Scientist: An oily patch rimmed with charges poses a chemical problem: a binder has to bury the nonpolar surface without stranding charged groups away from water. Our site, on an ArsR family transcriptional regulator from Micrococcales, is such a patch, formed mostly by helices.

The target sequence is: MTWSTMESGEVGQNGTMPRYVRPPHDELVEAAIDAFGNRARVAILRHVRENGPCTRADIATALGIAPPTASNHLAALESAGLIVSAPPRSEARSGQWVRYTDIPERITELFVALGGFLGQSEP

The starting design, a 66-residue minibinder, is: GSTDATVSSLLDAAEVFVEVVKIIAALYGGDDDDDDIDPATREALLEAARPLWKAFIKKLKKKKKS

Structure prediction before any mutation:
């Protein structure tokens, strides 16, 4: 089955983890908008860049937001591949703290996609 | 390491960066001119976003090389 068979590219199917749909221009742009169009998420990325590796508690305190709010943003950023937990949260044991670092290569990839949307070529 | 300077430059301009991304989001979601974006406003948004983005990307490329 190809992506064309699954429905046109503007289908809002997202009941679970987003499935790859290949409209010609949009997957990386959509991910970038979702991640970077949120001031709290950008502030978290800045904090992790400047002070990482850091914990959820560090981030929540630094930004003055509730820990569950920080968790929601961190999950979204990690799902987008913009940060990573160490140890990975799936491998962390009870009582083991988890620290976050940013993934600059992924951040750059999404930036390039935003530039492509604006019609910028590499000079 | 070396990626610190590149990402730090990006995030140092976080206020401008988020505003540019919000402009892109409006253009992306409003391709067919929804209620909030008339053609003149769309043009003005593009004219505002492109030079900011170019300047931002030049900083990113310059820091990446050094």
């Amino acid at each position: 089955m190809t992506w064309s068979t699954m429905e046109s590219g503007e289908v809002g199917q997202n009941g679970t983890m987003p499935r790859y749909v290949r409209p010609p221009h949009d997957e990386l742009v959509e991910a970038a908008i979702d991640a970077f169009g949120n001031r709290a998420r950008v502030a978290i990325l800045r904090h992790v860049r400047e002070n990482g590796p850091c914990t959820r508690a560090d981030i929540a305190t630094a930004l003055g937001i509730a820990p569950p709010t920080a968790s929601n943003h961190l999950a979204a950023l990690e799902s987008a591949g913009l940060i990573v937990s160490a140890p990975p949260r799936s491998e962390a044991r009870s009582g083991q703290w988890v620290r976050y670092t940013d993934i600059p290569e992924r951040i750059t990839e999404l930036f390039v996609a935003l530039g492509g949307f604006l019609g910028q070529s590499e000079p | 390491g070396s990626t610190d300077a590149t990402v730090s430059s990006l995030l140092d301009a976080a206020e401008v960066f988020v505003e540019v991304v919000k402009i892109i989001a409006a253009l992306y979601g409003g391709d067919d001119d929804d209620d909030d974006i008339d053609p003149a406003t769309r043009e003005a948004l593009l004219e505002a976003a492109r030079p900011l983005w170019k300047a931002f990307i030049k900083k990113l490329k310059k820091k990446k090389k050094s």

Colleague: All the structures and binding effects here are computed estimates that experiments would have to confirm.

Scientist: The first round pairs T3I with L10I in the binder's first helix. What is the verdict?

Colleague: Beneficial, by prediction. The starting design has no reliable placement, but this one settles with I3 against target P104, E105 and T108, and I10 against target F111. Branched hydrocarbon side chains plausibly suit these surfaces, though neither mutation can be credited alone. Both carry forward.

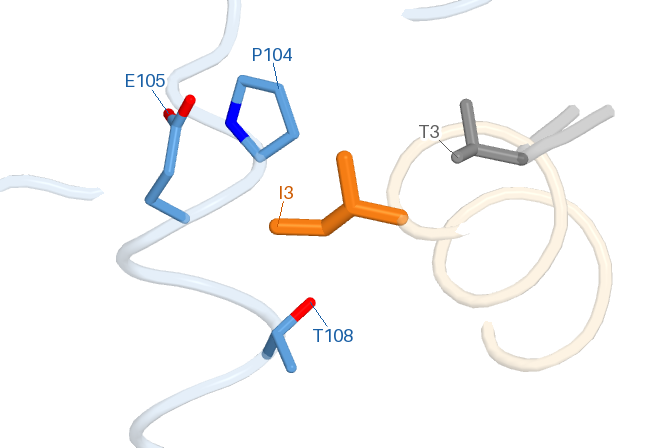
T3I beside target P104, E105 and T108, with the old binder overlaid on the new pose, the old side chain gray, the new one orange and target residues blue. Only one of the repeated predictions is pictured each time, with dashes for its possible hydrogen bonds; some don't hold up in repeat predictions, and the text doesn't count them.

Scientist: If you tried Y28K, farther along that helix, what would you anticipate?

Colleague: Essentially no predicted change from the best design so far. Tyrosine lies against target V29, I33 and F117. Lysine keeps those contacts and adds salt bridges to target D26 and E30. The cost of pulling charges from water may cancel the gain. Y28 stays.

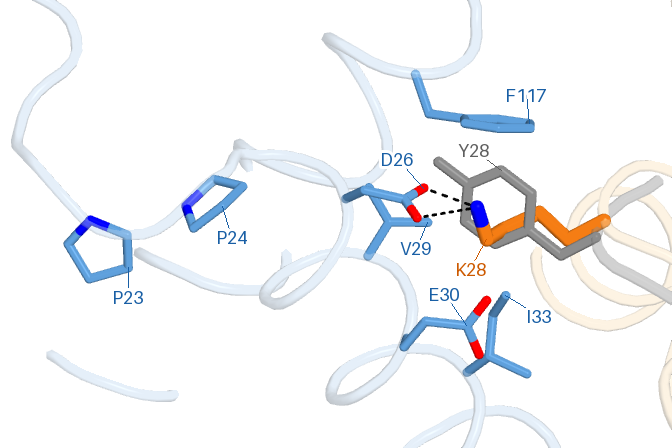
Y28K with target D26, V29, E30, I33 and F117.

Scientist: Is K22P, also in the first helix, an improvement on the best design so far?

Colleague: No, it is predicted to be a step backward. Lysine only grazes target G37, yet with proline the binder has no dependable pose. Proline lacks the backbone NH needed for helical hydrogen bonding, so it probably disturbs the helix itself.

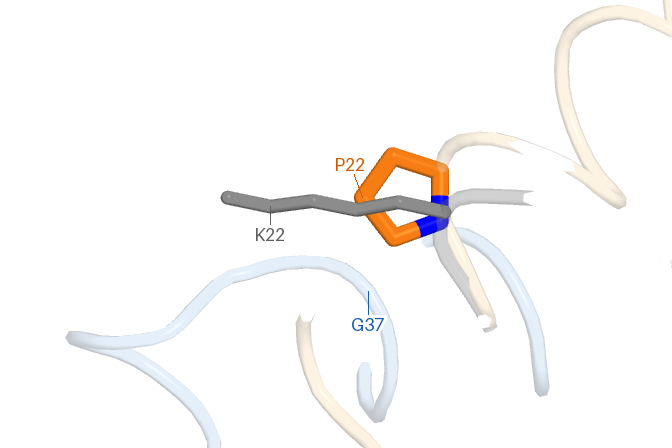
K22P near target G37.

Scientist: Does the neighboring mutation, V21A, bind more tightly?

Colleague: No, modelled binding is weaker. Valine rests on target F36 and G37, and the alanine variant cannot be placed confidently. Glycine has no side chain to offer, so the binder may need valine's bulk to fill that space.

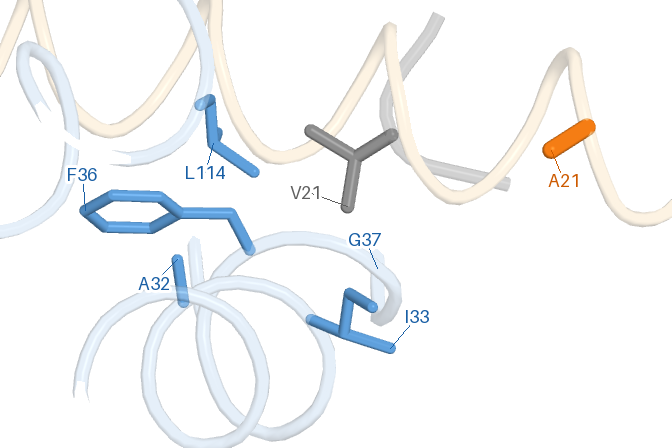
V21A overlaid on the earlier pose, with target I33, F36 and G37.

Scientist: Predict the consequence of I57L, in the second helix.

Colleague: Probably no change in engagement. Both isomers touch target F111, which seems indifferent to where this side chain branches. I57 remains.

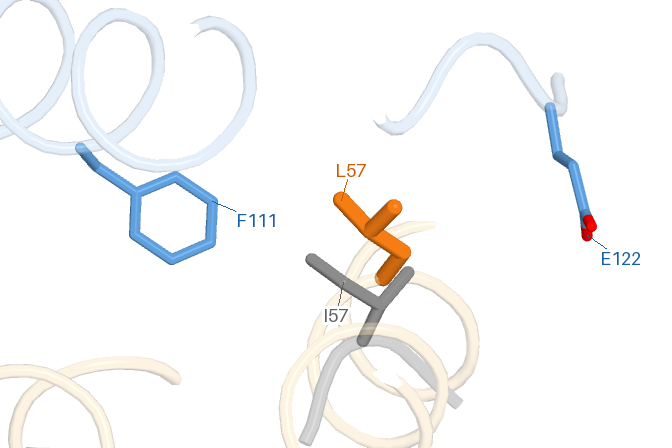
I57L with target F111 and E122.

Scientist: What is the verdict on A14F, F17W and I24L together, all in the first helix?

Colleague: Detrimental, as computed. Beforehand, A14 brushes target V42, F17 meets target F36, F111 and L114, and I24 nestles among target I33, L114, F117 and L118. Afterward, the pose is uncertain. The larger rings may crowd the interface, but the blame cannot be divided.

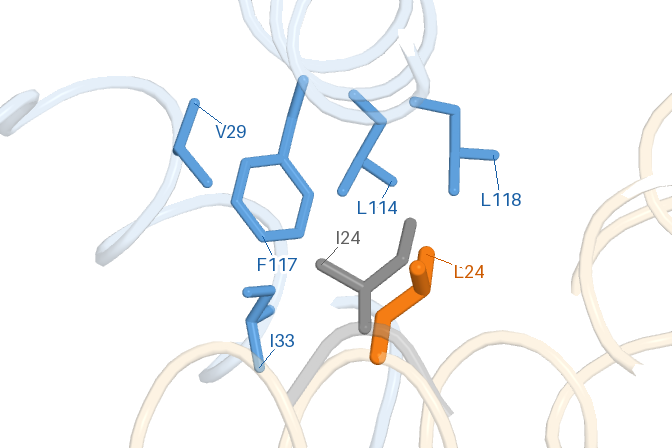
I24L among target I33, L114, F117 and L118.

Scientist: What would you anticipate from combining F17L and V21Q with W53A in the second helix?

Colleague: A large predicted decline, with no convincing pose. Binder W53 spans target F111, L114, G115 and L118, and alanine has little of its reach. The same round shrinks F17 and puts a polar amide where V21 meets target F36. Lost hydrophobic burial is a reasonable inference, though no single mutation is isolated.

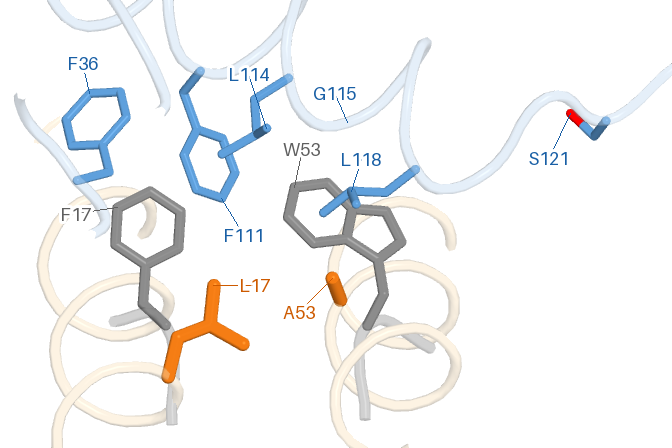
W53A and F17L with target F36, F111, L114, G115 and L118.

Scientist: Is E15I, in the first helix, an improvement?

Colleague: No, the prediction puts it on par. Glutamate skims target R39, whereas isoleucine leans on target V42 and R46, and binder V21 also reaches target L114. The added contact brings no evident benefit, so E15 stays.

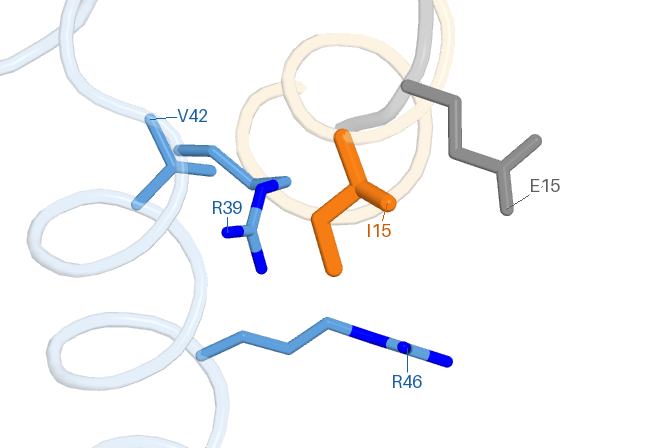
E15I with target R39, V42 and R46.

Scientist: Does I3N, near the start of that helix, bind more tightly?

Colleague: No, predicted binding is essentially unchanged. Asparagine gives up isoleucine's contacts with target P104, E105 and T108. Elsewhere, binder V21 gains target L114 while binder V18 loses target V42. I3 is retained but looks dispensable, hinting that L10I mattered more in the first round.

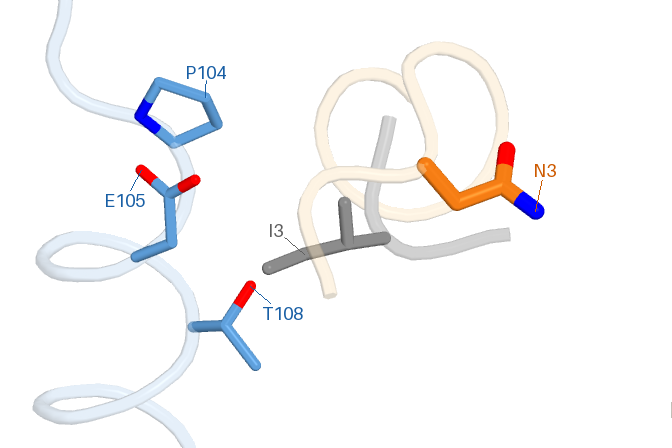
I3N with target P104, E105 and T108.

Scientist: Predict the consequence of R42F, in the binder's second helix.

Colleague: Probably weaker engagement. The arginine has no persistent contact with the target, yet the phenylalanine variant loses its reliable placement. The contacts do not explain this, although an effect on the binder's own fold is possible.

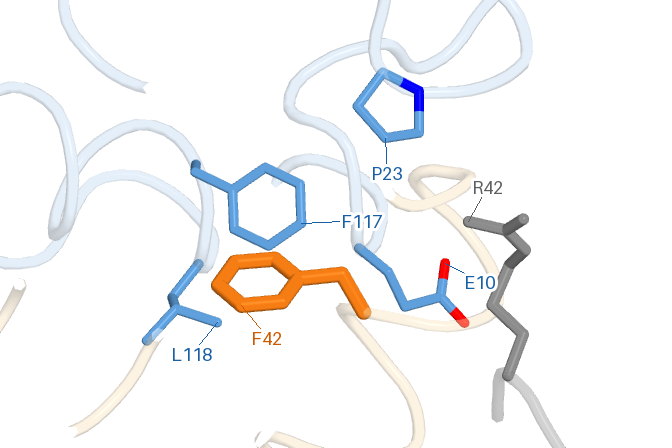
R42F overlaid on the earlier pose, with target E10, P23, F117 and L118.

Scientist: What is the verdict on I10F, F17Y and Y28R in the first helix?

Colleague: The prediction is detrimental, leaving no trustworthy pose. I10 and F17 both touch target F111, where an added ring could crowd and a buried hydroxyl could lack a partner. Arginine replaces the ring lying on target V29, I33 and F117, though lysine was tolerated there. Any of them could contribute.

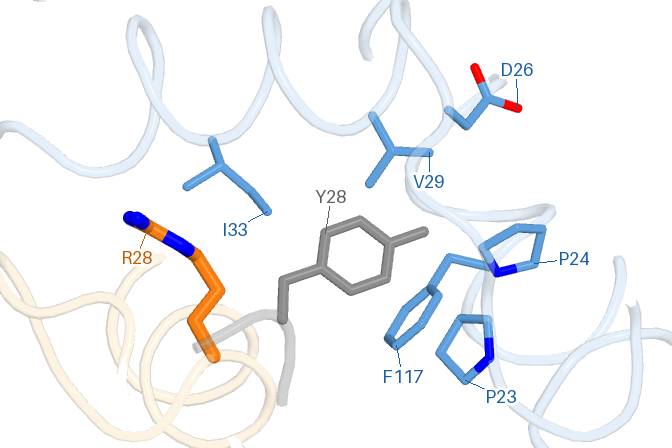
Y28R overlaid on the earlier pose, with target D26, V29, I33 and F117.

Scientist: If you tried F56H in the second helix, what would you expect?

Colleague: Essentially no change in computed binding. Histidine meets target F111 just as phenylalanine does, so this position appears to tolerate a smaller, more polar ring. The mutation is not kept.

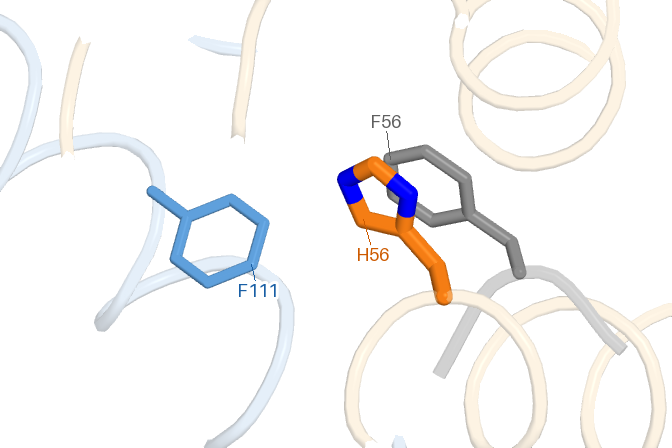
F56H beside target F111.

Scientist: Is D31Q, at the end of the first helix, an improvement?

Colleague: Yes, a predicted improvement, and it carries forward. Aspartate has no lasting partner on the target, while the longer glutamine reaches target P23. Removing a negative charge from the binder's acidic stretch might also help, given target D26 and E30 in this region.

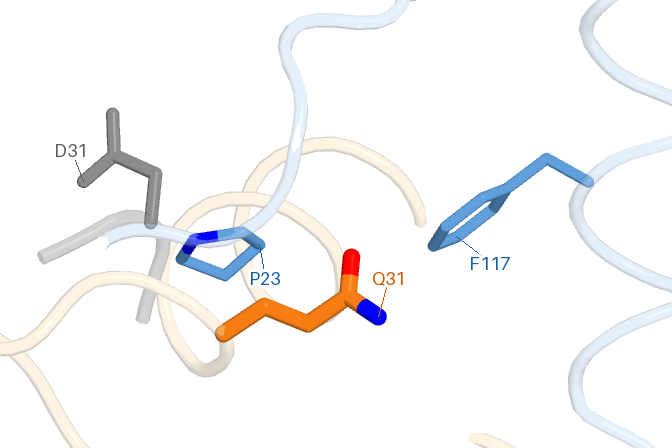
D31Q with target P23 and F117, with the old binder overlaid on the new pose.

Scientist: With Q31 in place, does S8T in the first helix bind more tightly?

Colleague: No, expected binding is about the same. Serine's hydrogen bond to target R49 gives way to a glancing touch, while binder I3 picks up target P104 and binder A49 meets target L118. These shifts may offset one another. S8 stays.

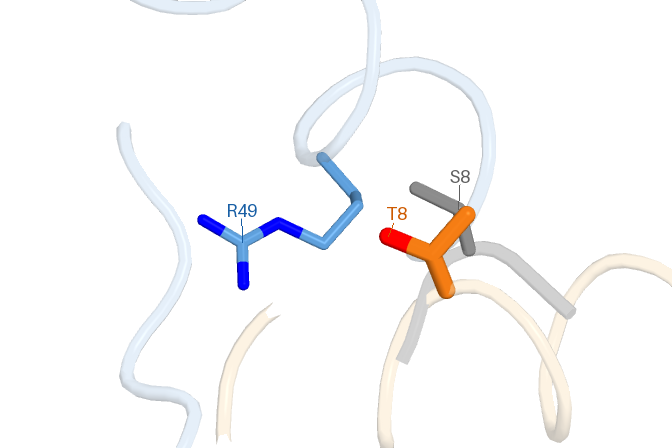
S8T beside target R49.

Scientist: Predict the consequence of F17L on its own.

Colleague: Probably stronger engagement. Leucine keeps phenylalanine's contacts with target F36 and F111 but trades L114 for V42. Binder V21 gains target I33, and binder I3 shifts from target T108 toward P104. A smaller side chain may let the helix seat better, consistent with the setbacks in rounds containing F17W or F17Y. The earlier decline involving F17L therefore probably came from V21Q, W53A or the combination. L17 joins the best design so far.

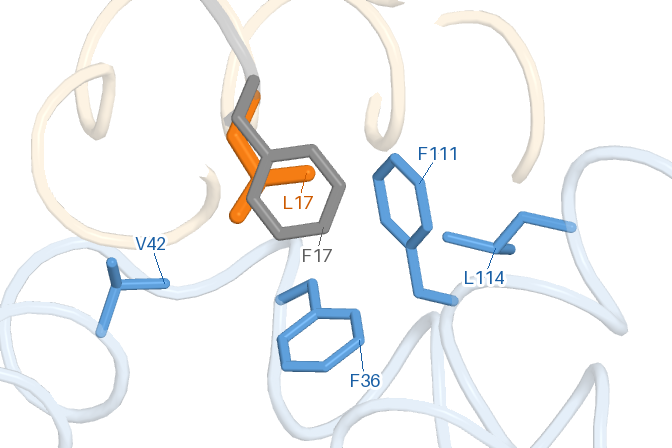
F17L among target F36, V42, F111 and L114.

Scientist: And the verdict on F56L, in the second helix?

Colleague: Beneficial in the prediction, so it is kept. Old and new side chains both touch target F111, so the contacts alone do not explain it. Since histidine was neutral, flexible leucine may simply fit better than either flat ring.

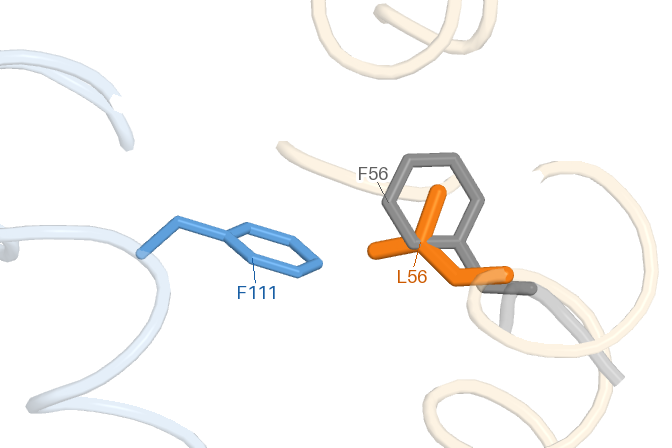
F56L beside target F111.

Scientist: What would you anticipate from D4K in the first helix, with K54R and L60I in the second?

Colleague: A predicted improvement, and all are kept. D4 forms a salt bridge with target R49, whereas K4 lies along target R49 and P104, despite the like charge. Binder position 54 has no sustained target contact either way, and position 60 stays against target F111. Binder K22 also no longer sits near the positive target R39. Better packing and relief of that repulsion may outweigh the lost salt bridge, but no mutation earns individual credit.

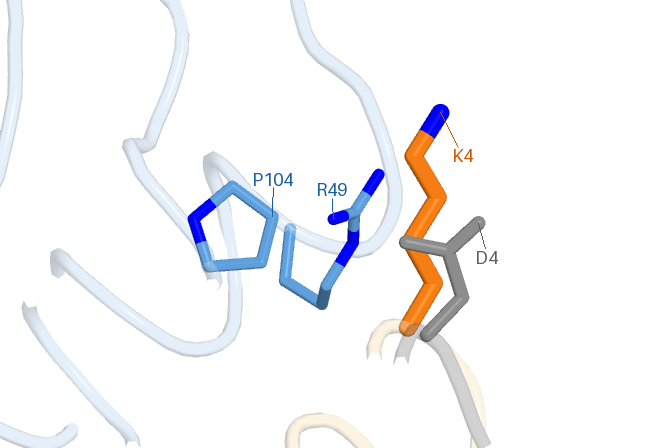
D4K with target R49 and P104.

Scientist: Which design is best overall?

Colleague: That last one, combining T3I, D4K, L10I, F17L, D31Q, K54R, F56L and L60I. Its predicted binding is far better than the starting design's, and its modelled interface is confident.

Its sequence is: GSIKATVSSILDAAEVLVEVVKIIAALYGGQDDDDDIDPATREALLEAARPLWRALIKKIKKKKKS

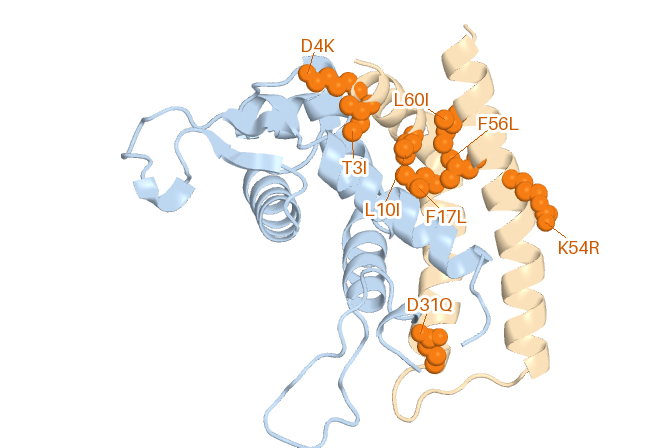
The whole final complex, with the target pale blue, the binder pale orange and side chains that differ from the start as orange spheres.

Scientist: So what does this target want from a binder?

Colleague: The predictions favor a well-fitted hydrophobic face across both helices. Target F111 is the hub, surrounded by binder I10, L17, W53, L56, I57 and I60. Leucine is preferred to phenylalanine at 17 and 56, while the broad W53 ring extends over target L114, G115 and L118. Binder V21 needs more bulk than alanine against target F36 and G37, and binder I24 covers target I33, L114, F117 and L118.

The rim looks more forgiving. In the final model, binder D12 pairs with target R46, and binder Y28 hydrogen-bonds to target E30 and the D26 backbone, but adding salt bridges at 28 brings no predicted gain. Glutamine is favored over aspartate at 31, although its contact with target P23 does not persist in that model.

The predictions argue against proline within the first helix, trimming V21 and replacing binder R42 with phenylalanine. More tentatively, since these were tried only in groups, they discourage larger rings at 10, 14 and 17, a polar side chain at 21, and removing the W53 ring.